The target is a DUF4288 domain-containing protein from Actinomycetota. The site approached by this nanobody combined an exposed strand edge with neighbouring helices and loops.

Target sequence: MSALSASVYRVTVRGRFRNLTEQAQRYLAGAQAEHDIFRSAYTEEGTFTYDERIQFFNLRYEVRAVDAAAAEATGQSEAELFLRTMGFGYDRLTVQVVDVSAIWDDVERRR

Starting nanobody: QLQLVESGGGLVQPGGSLRLSCEASGFTFSKAILGWYRQAPGKQRELVAFDPLFGIPIYADSVKGRFTISRDNAKNTVYLQMNSLRPEDTAIYYCAAIFLEGGHIYAYWGKGTPVTVSS

Predicted structure:
Amino acid sequence: MSALSASVYRVTVRGRFRNLTEQAQRYLAGAQAEHDIFRSAYTEEGTFTYDERIQFFNLRYEVRAVDAAAAEATGQSEAELFLRTMGFGYDRLTVQVVDVSAIWDDVERRR
Amino acid sequence: QLQLVESGGGLVQPGGSLRLSCEASGFTFSKAILGWYRQAPGKQRELVAFDPLFGIPIYADSVKGRFTISRDNAKNTVYLQMNSLRPEDTAIYYCAAIFLEGGHIYAYWGKGTPVTVSS
Repeated sequence: MSALSASVYRVTVRGRFRNLTEQAQRYLAGAQAEHDIFRSAYTEEGTFTYDERIQFFNLRYEVRAVDAAAAEATGQSEAELFLRTMGFGYDRLTVQVVDVSAIWDDVERRR
Repeated sequence: QLQLVESGGGLVQPGGSLRLSCEASGFTFSKAILGWYRQAPGKQRELVAFDPLFGIPIYADSVKGRFTISRDNAKNTVYLQMNSLRPEDTAIYYCAAIFLEGGHIYAYWGKGTPVTVSS
């Protein structure tokens, strides 16, 4: 008996930097040359991108979860852990979740 | 291939002290950010102390004034001096290394070293 217990979600966590120390700003500025908008992939451990002015960021995760609410909670928790570990102060996070399993339903129906 | 090896955990009486060590090996970059996390049974992993490369250490409120993080860059080793230990400090303590490369997050965790504070 096969079980459909989890789906794959793309989770985007967006926020605004707040009260960055001078050291954090220098670190982010130095790493900025490695950012490429076309490389904003979704991965299990995450990808982290931010704008030229170091004001807004995105964290992108690929999450396996039983539903969208679980995927959202996972993405927010991982993002908060990363930001606190790196010492990047942030404002309120917003989370977007896309179920990529539903995209594949249309492909399968055309068979 | 980064390896993190923790040591120094054990059983200690309330009010006692322990010093945890974490040695990084296979380490080819100087920009890794090192810290200590802990996880008590049935609870989420929490940040204990964080030592940035170019800043002052950050501590969880519950350990401020009792725990001290320090680093020996020549040995690629980070330490956690834990004083005035309390039963609520009982947990598995993990060393972690986190870095960014090309917008990708990389994170390594040690196996953990258990710390038990009880009479």

All structures and outcomes here were computed, not measured. Numbering runs sequentially along each chain and follows no antibody scheme.

In the starting model, CDR3 lay along the strand edge, with binder G103 and I105 hydrogen bonding to target F48 and G46 through their backbones. Binder I33, Y37, F50 and I98 gathered around the helix carrying target L81, T85 and M86, while binder F54 touched target Q23. Each mutant was compared with the reference, meaning the best design up to that point.

## Mutant 1: F50→L

F50→L in CDR2 left predicted binding about the same and was not kept. Phenylalanine had rested against target T85 and M86, whereas leucine reached only T85. Nearby, binder P52 gained contact with T85 and binder I98 lost it. The packing seemed to be redistributed with little net effect.

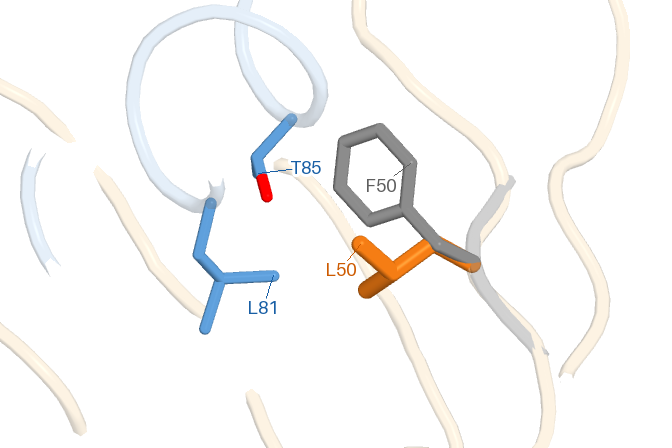
F50→L beside target L81 and T85, with the old binder laid onto the new pose; the old side chain is gray, the new one orange and the target residues blue. Each close-up shows one of several predicted models, with close polar atoms joined by dashes; the text follows the consensus of the predictions, so the two can differ.

## Mutant 2: E101→V

With E101→V in CDR3, the modelled interface was essentially unchanged, and the start remained the reference. The glutamate had only grazed target E34, and valine made no lasting contact. Removing an acid near another acid can relieve repulsion, but this one was probably too peripheral to matter.

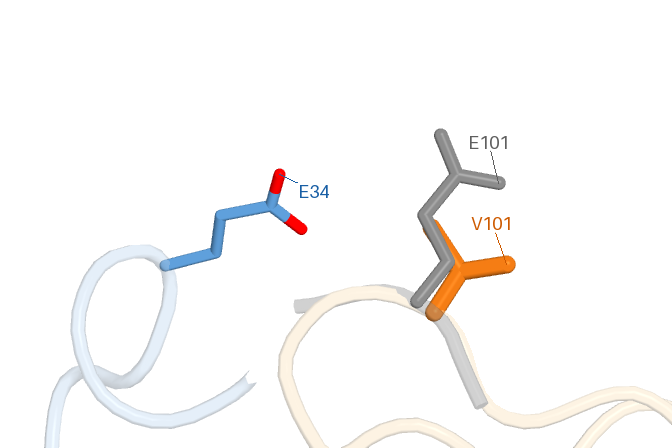
E101→V near target E34.

## Mutant 3: G103→Y

G103→Y in CDR3 was predicted to stabilize the complex and became the reference. Glycine had offered only a backbone hydrogen bond to target F48. Tyrosine preserved it and added side-chain packing against target H35, R39, A41, T47 and T49, a largely polar patch suited to a ring with a hydroxyl tip.

Elsewhere, binder L53 and F54 formed backbone hydrogen bonds with target T85 and M86, respectively, and binder L100 reached target H35. The benefit may therefore have combined local packing with better seating of CDR2.

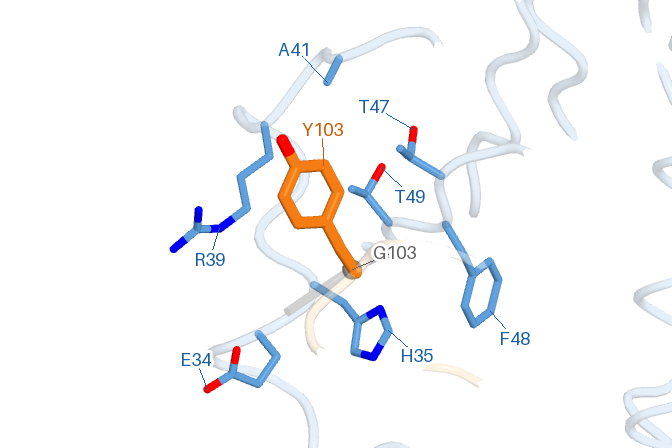
G103→Y among target H35, R39, A41, T47, F48 and T49.

## Mutant 4: F50→K

Adding F50→K was predicted to diminish binding, so it was set aside. In this reference, the ring lay against target R84 and T85. Lysine hydrogen bonded to their backbones and still touched T85, while binder Y37 gained a hydrogen bond to T85 and binder L100 met target M86. However, binder L53 and F54 lost their backbone bonds to the target, and L53 lost its packing on M86. In this background, accommodating lysine apparently cost more than it returned.

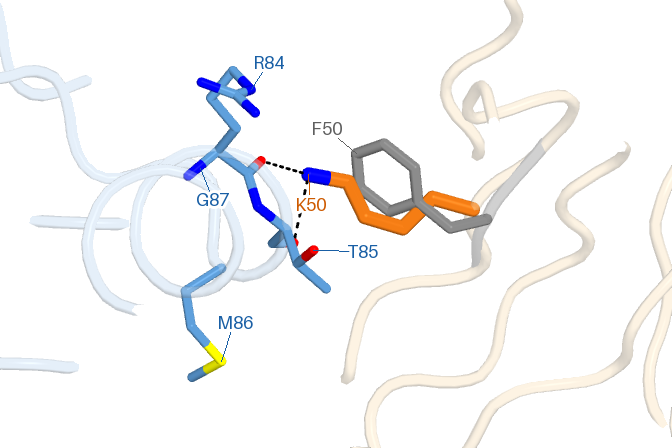
F50→K with target R84, T85, M86 and G87, the old binder laid onto the new pose.

## Mutant 5: L100→K

L100→K in CDR3 was predicted to destabilize the complex severely and was rejected. Leucine had nestled among target Y27, H35, F48 and F82. The mutant could not be placed reliably, leaving its contacts unknown. A likely explanation was the cost of stripping water from a charged amine to put it in a mostly hydrophobic, aromatic pocket.

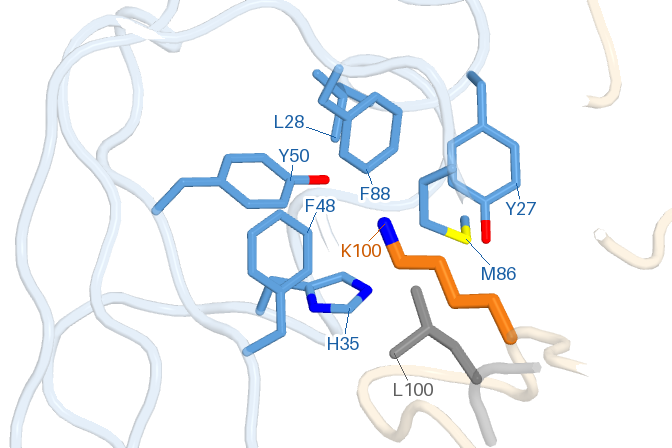
L100→K laid onto the earlier design's pose, with target Y27, H35, F48 and M86.

## Mutant 6: F50→Y

F50→Y made no appreciable difference to predicted binding, and the reference stood. Tyrosine kept the contact with target T85 but not the one with R84. Its hydroxyl found no steady hydrogen bond to the target, so the added polarity appeared to offer nothing.

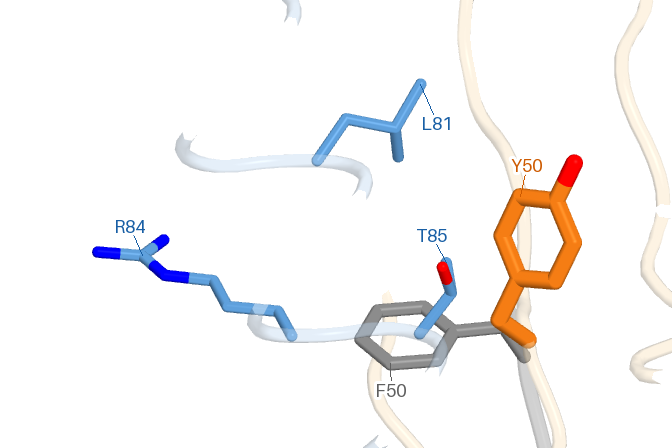
F50→Y next to target L81, R84 and T85.

## Mutant 7: L100→R

The L100→R mutant was predicted to bind far more weakly and was dropped. As with lysine, no trustworthy pose emerged to replace the one with leucine against target Y27, H35, F48 and F82. Arginine can stack on aromatic rings, but the two results together suggested that this pocket tolerated long, charged side chains poorly.

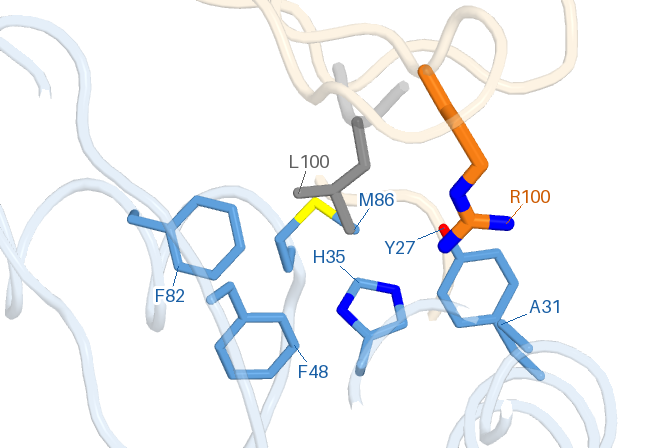
L100→R laid onto the earlier design's pose, with target Y27, H35, F48 and F82.

## Mutant 8: F50→W

F50→W was about neutral for the modelled interface and was not adopted. Despite its size, tryptophan packed only against target T85, giving up R84, and binder L53 lost its backbone bond to T85. Leucine, tyrosine and tryptophan had each matched phenylalanine, implying that ring size mattered little here.

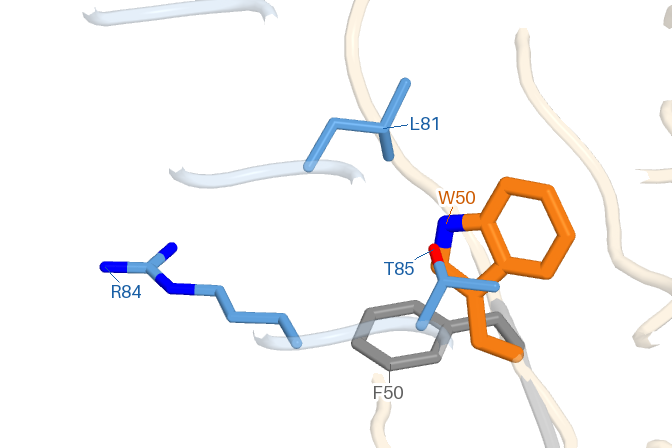
F50→W beside target L81, R84 and T85.

## Mutant 9: I33→G and A107→Y

Together, I33→G in CDR1 and A107→Y in CDR3 were predicted to boost binding greatly, and both entered the reference. Alanine had hydrogen bonded to target E45 through its backbone. Tyrosine retained that bond, packed against target E45 and L81, and hydrogen bonded to the backbone of target E78, using both its ring and its hydroxyl.

Isoleucine had pressed against target T85 and M86, which glycine only brushed. Binder L53 gained a backbone bond to M86, while binder I105 lost contact with target T47. The new tyrosine contacts and extra room near the helix were both plausible contributors, but neither mutation was tested alone.

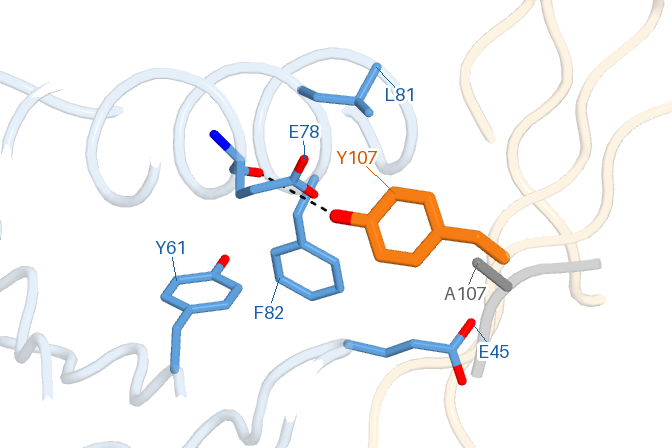
A107→Y with target E45, Y61, E78, L81 and F82.

## Mutant 10: F99→Y and L100→G

With F99→Y and L100→G in CDR3, the modelled interface deteriorated, and neither was retained. Binder F99 had been in marginal contact with target M86, and tyrosine held no steady contact. Glycine gave up all of leucine's packing against target Y27, H35, F48 and F82, and binder L53 lost its backbone bond to M86. Emptying the aromatic pocket was the likelier cause, although the pairing prevented a firm assignment.

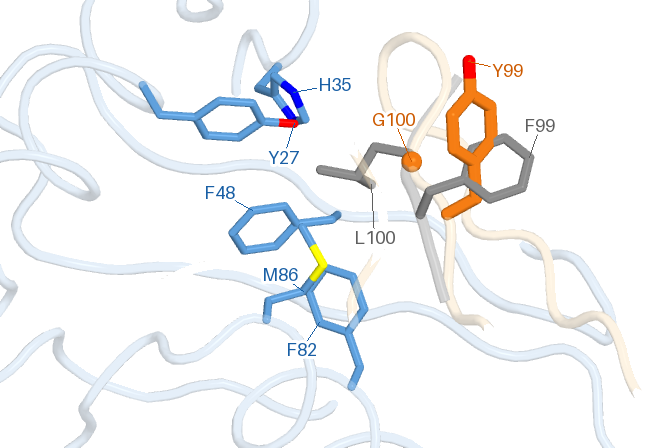
L100→G and F99→Y with target Y27, H35, F48, F82 and M86.

## Mutant 11: F50→K

F50→K, now in the background carrying G33 and Y107, was predicted to stabilize the complex and was carried forward. Phenylalanine had contacted target L81, R84 and T85. Lysine concentrated on T85, packing against it and forming a hydrogen bond, and this time the CDR2 backbone bonds survived.

The same mutation had been unfavorable in mutant 4. Perhaps removing the side chain at binder position 33 let lysine settle without disturbing the loop, though an influence of Y107 could not be excluded.

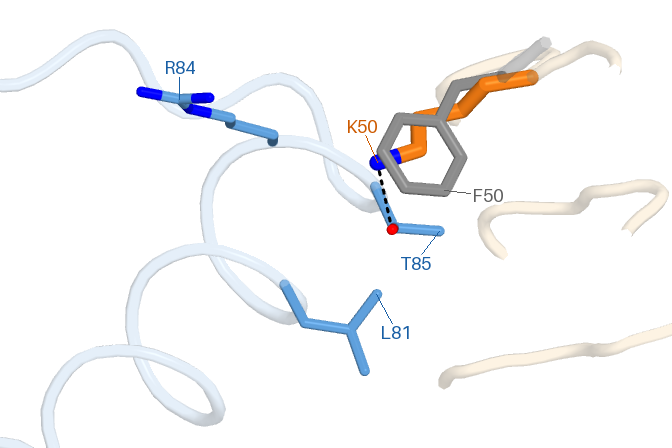
F50→K beside target L81, R84 and T85.

## Mutant 12: F54→L and G102→A

Combining F54→L in CDR2 with G102→A in CDR3 was predicted to diminish binding sharply, so the reference stayed. Phenylalanine had fitted against target Q23, A24, Y27, G87 and F88. Leucine kept all but G87, along with the backbone bond to target M86. Alanine, like glycine, only skimmed target E34 and H35.

Binder L53 lost its backbone bond to M86 and binder Y103 left target T49, although binder L100 gained M86. These modest shifts did not fully explain so large a drop. Poorer filling by leucine or strain from replacing a loop glycine could have contributed.

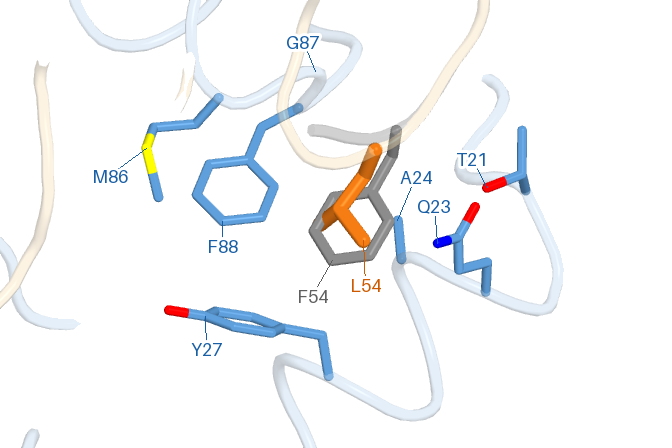
F54→L among target Q23, A24, Y27, M86, G87 and F88.

## Mutant 13: D51→L and F54→Y

The CDR2 double mutant D51→L, F54→Y was predicted to bind more weakly and was discarded. The contacts did not show why. Position 51 stayed at the fringe of target T85, and tyrosine reproduced phenylalanine's packing and its backbone bond to target M86. An awkwardly buried hydroxyl or a loop less well supported without aspartate remained possibilities.

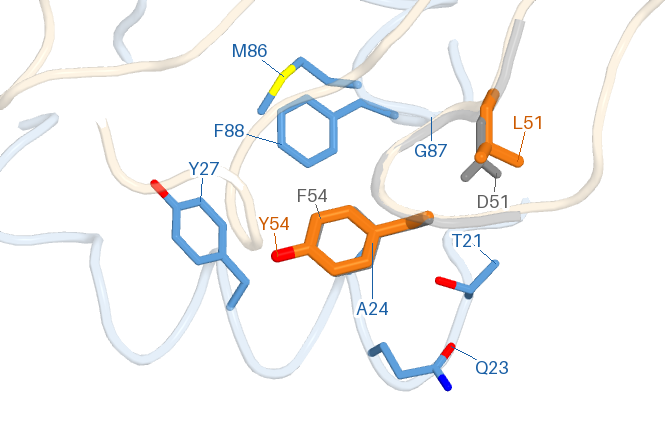
F54→Y and D51→L, with target Q23, A24, Y27, M86, G87 and F88.

## Mutant 14: Y103→R

After Y103→R, predicted binding held about level, and tyrosine stayed in the reference. Arginine preserved the backbone bond to target F48 and packing on T49, but gave up target H35, R39, A41 and T47. Binder Y107 also lost its backbone bond to target E45. Tyrosine's broad footprint thus seemed less important than it looked.

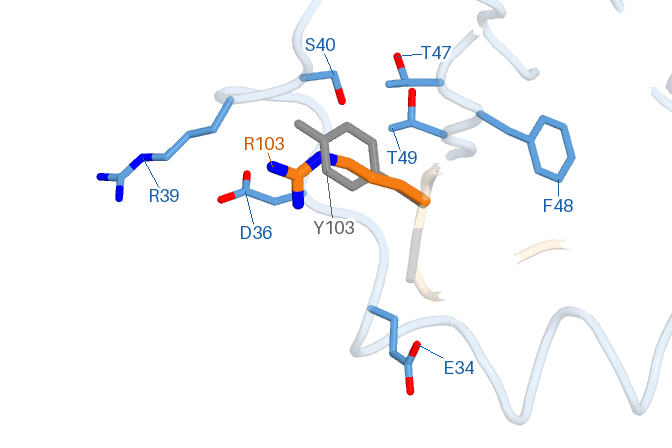
Y103→R near target E34, D36, R39, S40, F48 and T49.

## Mutant 15: P52→Y and L53→V

P52→Y with L53→V in CDR2 made the modelled interface deteriorate markedly, and the pair was rejected. Proline had only lightly met target R84 through G87, whereas tyrosine packed against R84, T85 and G87. Valine still touched target M86 but lacked leucine's backbone bonds to T85 and M86, and binder F54 lost G87. Removing a rigid proline or introducing a beta-branched valine could each have reshaped the loop, and the added packing apparently did not compensate.

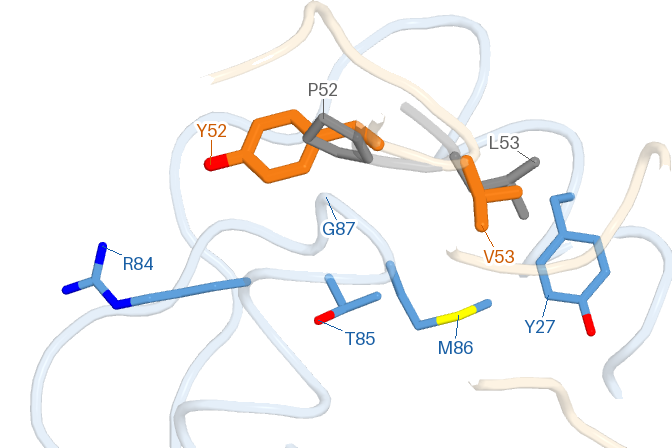
P52→Y and L53→V with target Y27, R84, T85, M86 and G87.

## Mutant 16: Y103→Q

The Y103→Q mutant was predicted to bind about as tightly as the reference and did not replace it. Glutamine lost most of the ring's packing but hydrogen bonded to target S40. Like tyrosine and arginine, it touched target T49 and maintained the backbone bond to F48. Reaching T49, which glycine had not done, may have been the useful common feature.

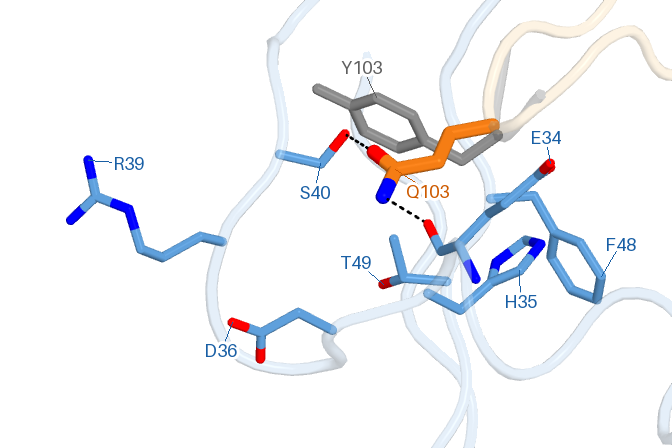
Y103→Q with target H35, R39, S40, F48 and T49.

## Mutant 17: I105→V

I105→V in CDR3 left the predicted stability of the complex much the same, so isoleucine remained. The shorter valine no longer reached target F48, but retained packing on target G46 and F82 and the backbone bond to G46. Both residues are hydrophobic and favor extended backbones, which probably made the exchange tolerable.

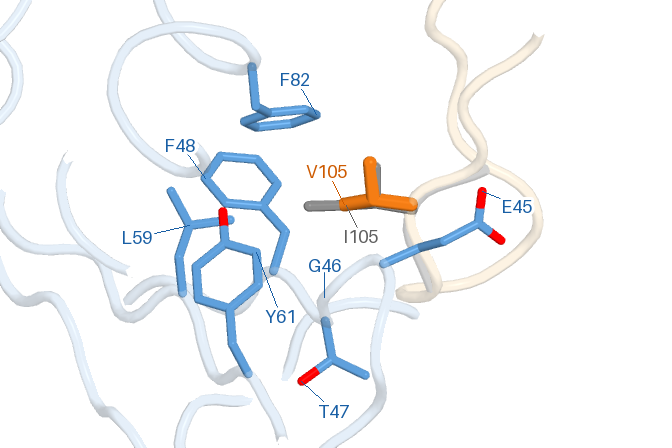
I105→V near target G46, T47, F48 and F82.

## Mutant 18: F54→R

F54→R was predicted to destabilize the complex strongly and was not kept. No reliable pose was obtained, so arginine's contacts could not be read. Phenylalanine had bridged target Q23, A24 and Y27 on one side and G87 and F88 on the other, with its backbone bonded to M86. A flexible, charged side chain was presumably a poor substitute in that cleft.

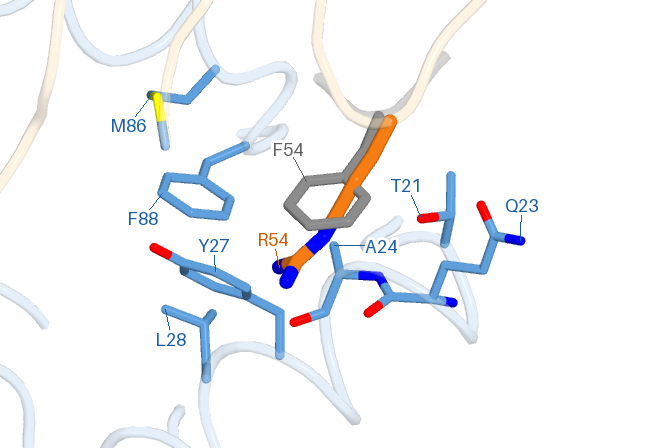
F54→R laid onto the earlier design's pose, with target Q23, A24, Y27, M86 and F88.

## The resulting design and what the target favored

Mutant 11 ranked best overall. It carried I33→G, F50→K, G103→Y and A107→Y, had a confidently modelled interface, and was predicted to bind far more tightly than the start.

Its sequence: QLQLVESGGGLVQPGGSLRLSCEASGFTFSKAGLGWYRQAPGKQRELVAKDPLFGIPIYADSVKGRFTISRDNAKNTVYLQMNSLRPEDTAIYYCAAIFLEGYHIYYYWGKGTPVTVSS

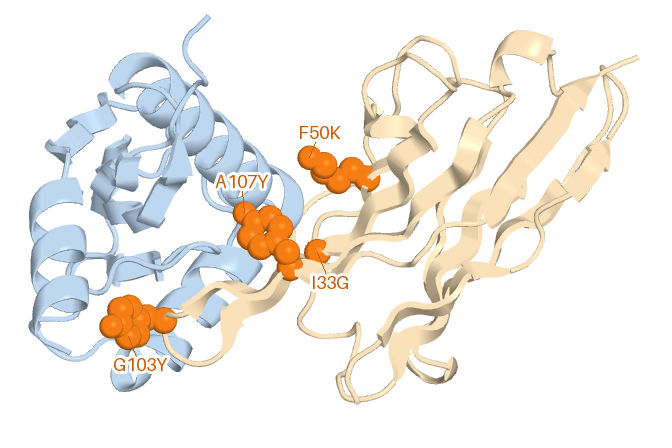
The whole final complex, with the target pale blue, the binder pale orange and side chains that differ from the start as orange spheres.

The predictions favored a binder that paired its backbone with the target in two regions. In CDR3, positions 103 and 105 bonded to target F48 and G46. In CDR2, positions 53 and 54 bonded to target T85 and M86 at the helix end. Hydrophobic anchors accompanied these bonds: leucine at binder position 100 against target Y27, F48 and F82, and phenylalanine at 54 between the Q23 to Y27 helix segment and F88.

Around those anchors there was more freedom. Binder position 103 did better with tyrosine than glycine, and arginine or glutamine served about as well, while 105 accepted isoleucine or valine. Glycine at 33 and tyrosine at 107 were favored as a pair, and lysine at 50 was favored only once that pair was present.

The predictions argued most clearly against positive charge at binder positions 54 and 100. The double mutants also counselled caution about shrinking either anchor or altering the residues likely to shape the loops, namely binder D51, P52, L53 and G102. Extra side-chain contacts tended to be rewarded only when the backbone pairing stayed intact.